The target was a bacterial SCP2 domain-containing protein.

Target sequence: MGFMYPSAEWMKELKRICNEDGEFKNSVGKFKGSFVFQVLPEPGKLEKPAFLKFAIADGSATDAGAAETLDELGDVDYVLEGNYTIWKEVISGKREPLRSIMTRKLKVTKGKQLTLLKNTKMAMRMISNSVKVSSVFADE

Starting minibinder sequence: SREERQRARFEFVEGLFDWVRSLPGVTRAEFADALSTILDVAREAGITPADMRKAEERARRSLEAFQ

Folding the sequences together gives this model.
Amino acid sequence: MGFMYPSAEWMKELKRICNEDGEFKNSVGKFKGSFVFQVLPEPGKLEKPAFLKFAIADGSATDAGAAETLDELGDVDYVLEGNYTIWKEVISGKREPLRSIMTRKLKVTKGKQLTLLKNTKMAMRMISNSVKVSSVFADE
Amino acid sequence: SREERQRARFEFVEGLFDWVRSLPGVTRAEFADALSTILDVAREAGITPADMRKAEERARRSLEAFQ
């Protein structure tokens, strides 16, 4: 059984995998922050936007979920916006997250870019774990 | 010290330039966006005015030299 991307169930599976991963804990270090990954729709692939929440504190993922609006997820520290194709490539390990932020394929619309760019080990470990999710994609 | 922190921030900015220069298969538009992102990060980091001018000059020269 697979997990539909993007969905709350997909994010919760990522949280489970991350919390079982000692290397993720090491990569988090002292970082604390809550994220929304905003997935913009693309006709024929994803018809409605998705807002995916992932919160990190104390060496672990502490919250994961999804909503159709940002307001439903409360106050968060960072928002990263990108279209469905870009996000699919990132979470599949086919597109580097740091390069995507630097070239504005993923736009940081809330929060400090400097802080995100200093936490590349954490970002890379999250992507390594996202590849491990048994994903079902909305456009397939 | 304050001087050490300022040097470290500028060194981080310089590292971003080195990293962007090494990106394979980047288009001119992507490269320009990456340079703009570095300048945004430099301003956010609060590097000295002299170092900010150096970063801006490096970004301009880098884009001009892009094939």

Every structure here was computed, and every effect on binding was a prediction drawn from the modeled interface rather than a measurement.

## Mutant 1: T37F

Modeling suggested that, upon T37F, the binder gained a great deal of affinity over the starting design. In the binder's second helix, T37 had touched the target's M102 and hydrogen-bonded to its backbone and to R104. Phenylalanine gave up those bonds but reached across the target's I101, M102, Q113 and L117.

Elsewhere, binder L16 met target M102, binder V41 met target L117, and binder S36 gained a backbone hydrogen bond with target R104, while binder A34 stopped resting against M102. Covering this largely nonpolar patch was probably worth more than the lost bonds. This mutant became our reference, the design on which further mutations were made and judged.

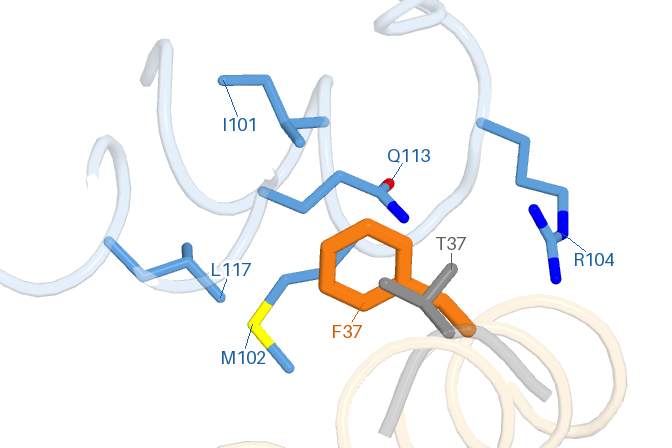
T37F, with the old side chain in gray, the new one in orange, and target residues I101, M102, R104, Q113 and L117 in blue. Dashes in these pictures mark polar contacts in a single prediction; only those that persist from model to model count as bonds in the text.

## Mutant 2: L23D and V41L

Next came L23D with V41L, and the predicted hold on the target was far looser. The binder's loop residue L23 had leaned on target R99, and V41, in the second helix, on target L117. The mutant could not be placed reliably. Aspartate might look like a partner for arginine, but it removed a greasy contact, and leucine may have crowded position 41. Either could have been responsible, and neither was kept.

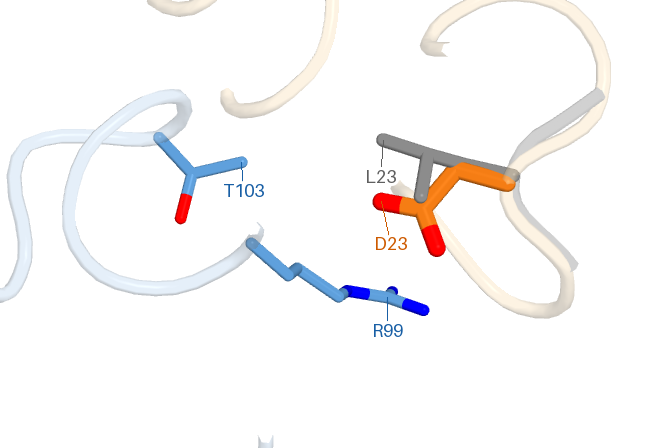
L23D, laid onto the earlier design's pose, beside target R99 and T103.

## Mutant 3: L16G and D40L

By the model's reckoning, the mutant with L16G and D40L was a much weaker binder than the reference. L16, in the binder's first helix, had touched target M102, while D40, in the second, had formed a salt bridge with target R104. No dependable arrangement emerged. Glycine removes a side chain and tends to loosen helices, and leucine cannot pair with a charge, so both were plausible culprits.

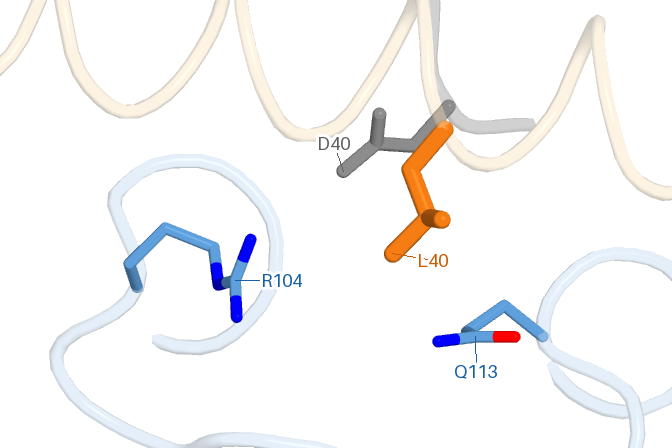
D40L, with target R104 and Q113.

## Mutant 4: E44M

In the presence of E44M, predicted binding was sharply diminished. From the second helix, binder E44 had lain against target K112 and Q113 and hydrogen-bonded to the backbone of Q113 and L114. Methionine is a poor substitute for a carboxylate in such bonds, which may explain why the binder's position became uncertain.

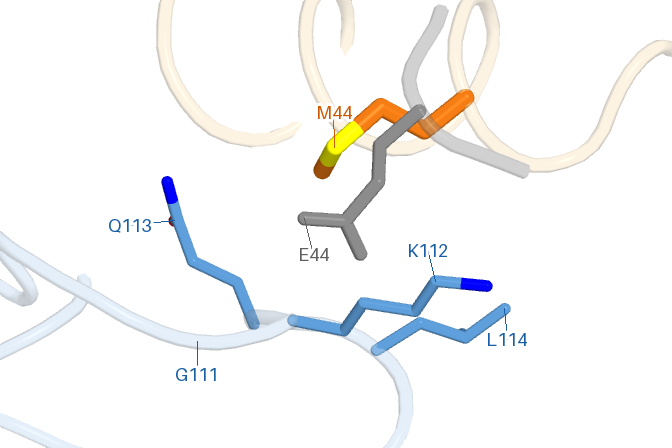
E44M, with target G111, K112, Q113 and L114.

## Mutant 5: D40R

After D40R, the binder was expected to hold on far more loosely than the reference. This time the salt bridge to target R104 was removed without a second mutation. The model settled on no clear complex, but a positive side chain facing another arginine would likely turn attraction into repulsion. The reference still carried T37F alone.

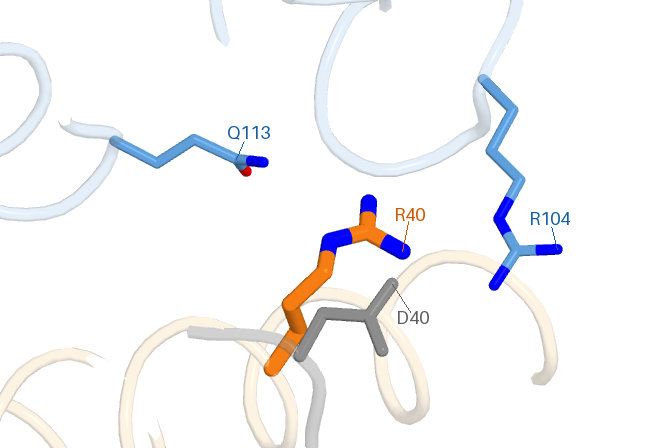
D40R, with target R104 and Q113.

## Mutant 6: I38E

Modeling suggested that I38E cost the binder much of its affinity. In the second helix, binder I38 had rested against target M102, and with glutamate there the binder found no convincing placement. Burying a charge beside a methionine is costly, and that was a likely cause. Isoleucine stayed.

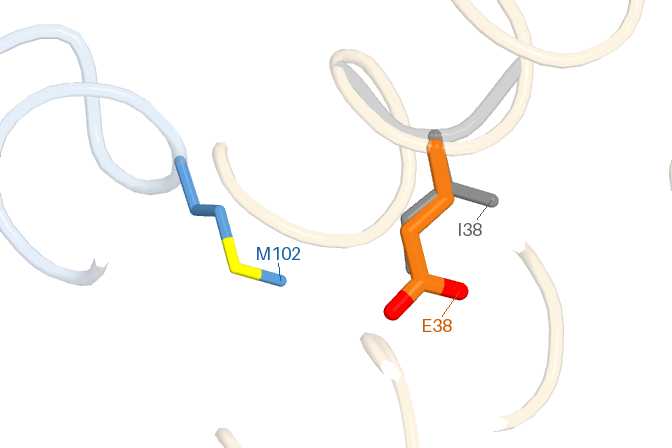
I38E, with target M102.

## Mutant 7: L23M

Back in the binder's loop, the mutation was L23M, and the predicted hold was tighter. Methionine lay against target R99 just as leucine had, so the contacts did not explain the gain. Perhaps its flexible chain fitted better along the hydrocarbon stretch of the arginine. L23M joined T37F in the reference.

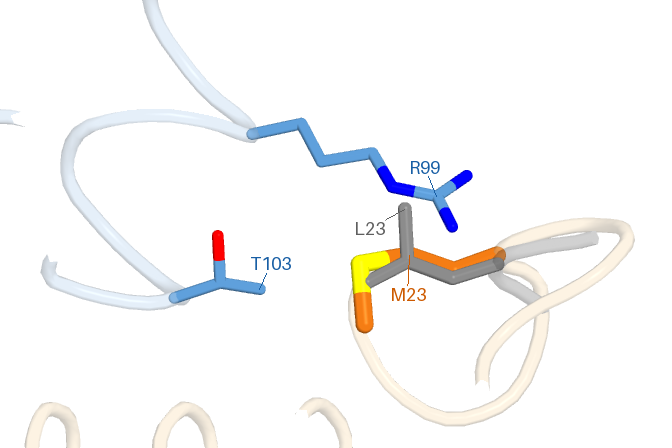
L23M, with target R99 and T103.

## Mutant 8: F37Y

By the model's reckoning, F37Y made a weaker binder than the reference. Tyrosine kept the ring's contacts with target I101, M102, Q113 and L117, and even added a hydrogen bond to Q113. Why the loss, then? Possibly the new bond did not repay the cost of taking a hydroxyl out of water and into a mostly nonpolar site.

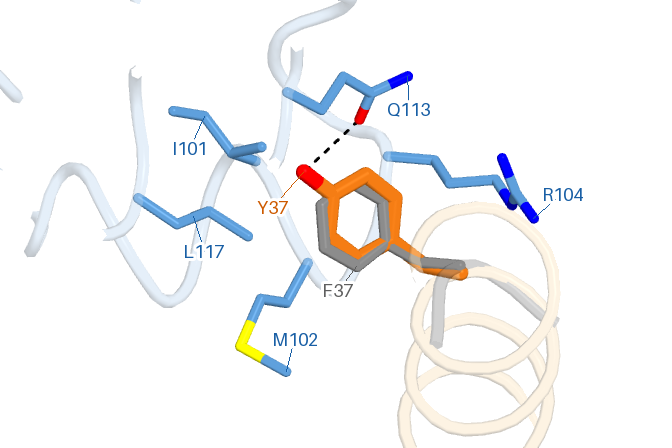
F37Y, with target I101, M102, R104, Q113 and L117.

## Mutant 9: E30N

With E30N present, modeled binding appeared greatly diminished. In the reference, E30 of the binder's second helix formed a salt bridge with target R99 and touched T103. The mutant's contacts could not be read with confidence, but asparagine is both neutral and shorter, so it probably sacrificed charge and reach together.

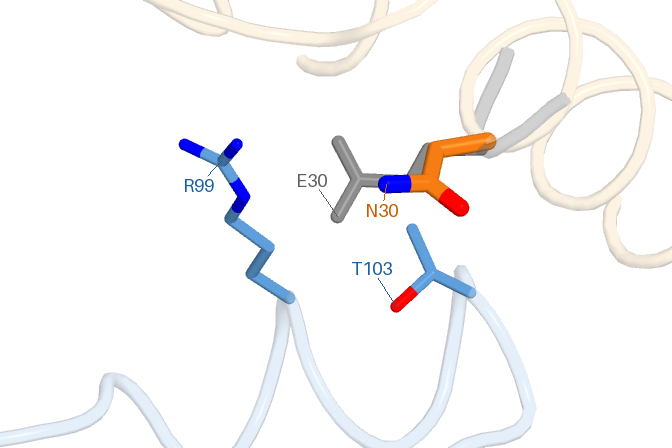
E30N, with target R99 and T103.

## Mutant 10: F37Q

After F37Q, the computed grip was far looser than that of the reference. The ring that had spanned target I101, M102, Q113 and L117 was gone, and no well-defined complex remained. Threonine, tyrosine and glutamine had now all fallen short of phenylalanine, suggesting that this patch preferred a large, wholly nonpolar side chain.

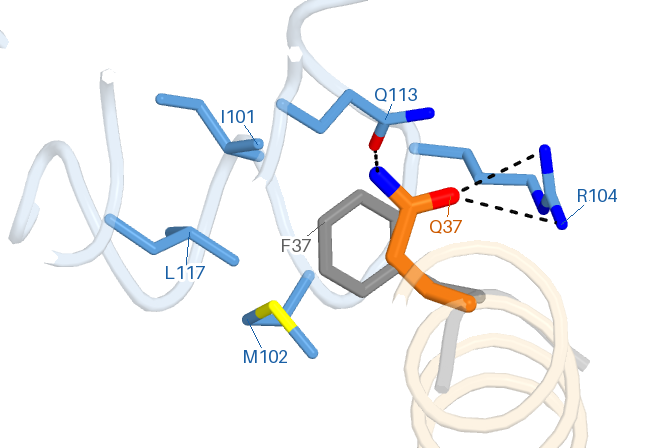
F37Q, with target I101, M102, R104, Q113 and L117.

## Mutant 11: R9N and W19Y

Modeling suggested that, upon R9N and W19Y, the binder gained affinity. Both sat in its first helix. R9 had made no lasting contact, whereas N9 touched target L114 and hydrogen-bonded to K118. Y19 preserved tryptophan's contacts with target L98 and M102 and added a hydrogen bond to E96. Either mutation could have helped, and both were carried into the new reference.

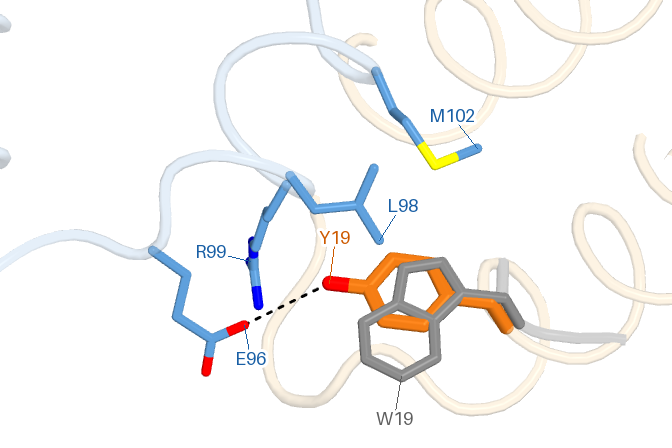
W19Y, with target E96, L98, R99 and M102.

## Mutant 12: V41I

The next mutation was V41I, and the predicted hold was essentially unchanged. Binder V41 had touched target L114 and L117, while isoleucine touched Q113 and L117. It looked like an even trade between similar branched, nonpolar side chains, and the reference kept valine.

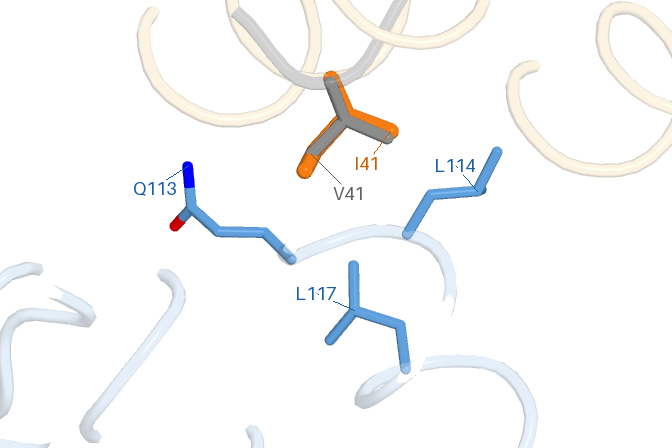
V41I, with target Q113, L114 and L117.

## Mutant 13: E30M

The model judged the E30M mutant a weaker binder than the reference. Methionine maintained the contact with target T103 but lost the salt bridge to R99. Binder G25 picked up a backbone hydrogen bond with that arginine, apparently too little to replace the charge pairing. Glutamate was retained.

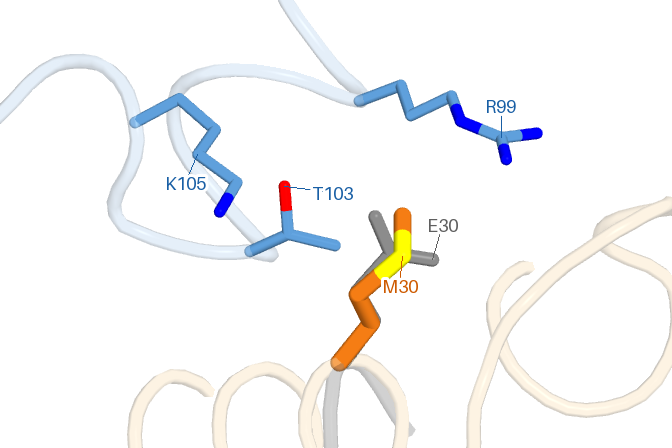
E30M, with target R99, T103 and K105.

## Mutant 14: Y19I

In the presence of Y19I, predicted binding appeared about the same. Isoleucine lost the hydrogen bond to target E96 and only grazed L98 and M102. Meanwhile, binder M23 reached target M102, and binder F37 lost touch with target Q113. The bond to E96 therefore seemed dispensable, although tyrosine remained in the reference.

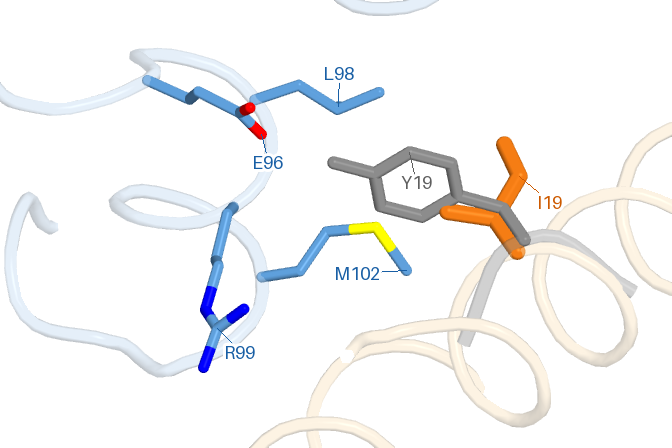
Y19I, with target E96, L98, R99 and M102.

## Mutant 15: Y19L

After Y19L, the binder was predicted to hold on about as tightly as the reference, which stayed unchanged. Leucine touched only target L98, and binder F37 again lost target Q113. Position 19 thus seemed tolerant. The earlier paired gain may have come from R9N or from removing the bulky tryptophan, but no mutant separated those possibilities.

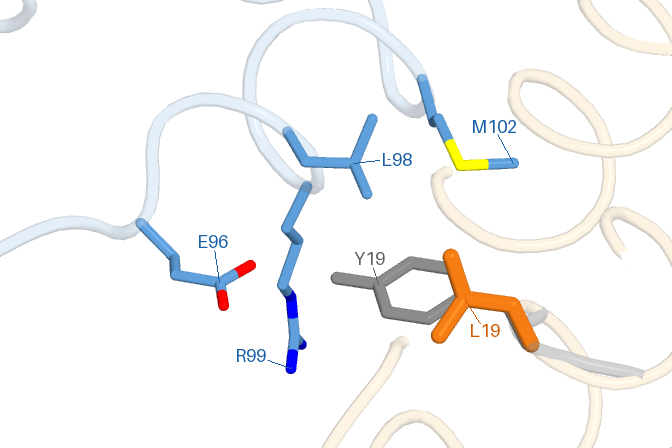
Y19L, with target E96, L98, R99 and M102.

## Mutant 16: E30R

Modeling suggested that, upon E30R, the binder lost a great deal of affinity. Arginine still touched target T103, but it forfeited the salt bridge to R99 and brought a positive charge close to target K105. Together with the asparagine and methionine mutants, this pointed to a preference for an acidic residue here.

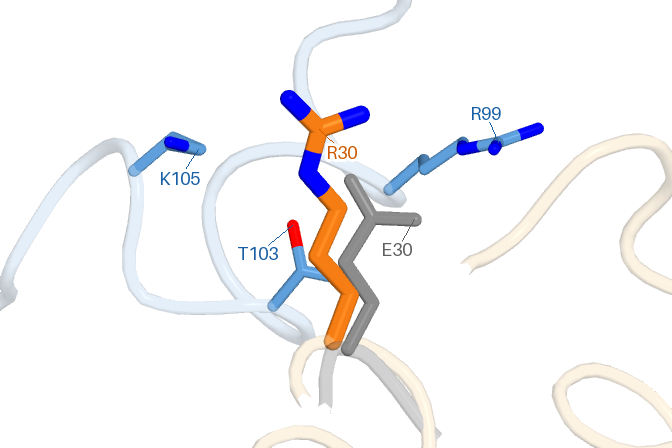
E30R, with target R99, T103 and K105.

## What the predictions favored

The best design overall was mutant 11, carrying R9N, W19Y, L23M and T37F. Its interface was confidently modeled, and it was predicted to bind far better than the starting design.

Final sequence: SREERQRANFEFVEGLFDYVRSMPGVTRAEFADALSFILDVAREAGITPADMRKAEERARRSLEAFQ

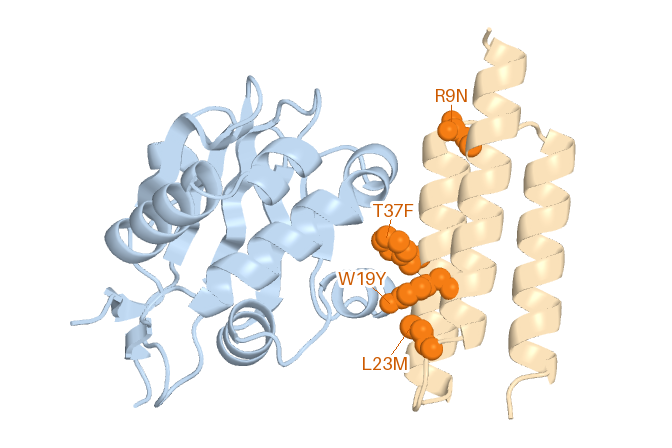
The final complex, with the target in pale blue, the binder in pale orange, and the side chains changed by R9N, W19Y, L23M and T37F as orange spheres.

The predictions favored a nonpolar center, with phenylalanine at binder position 37 covering target I101, M102 and L117. Binder L16 and I38 supported it against M102, and either valine or isoleucine served at 41. In the loop, methionine at 23 was preferred to leucine beside target R99. Position 19 accepted tyrosine, isoleucine or leucine, while asparagine at 9 was favored only as part of a pair.

Around that center, the target appeared to want acidic partners: binder E30 for target R99, D40 for target R104, and E44 for the target backbone at Q113 and L114. The changes to avoid, by these predictions, were neutralizing or reversing those charges and putting polar groups at 37 or 38, even when one offered an extra hydrogen bond.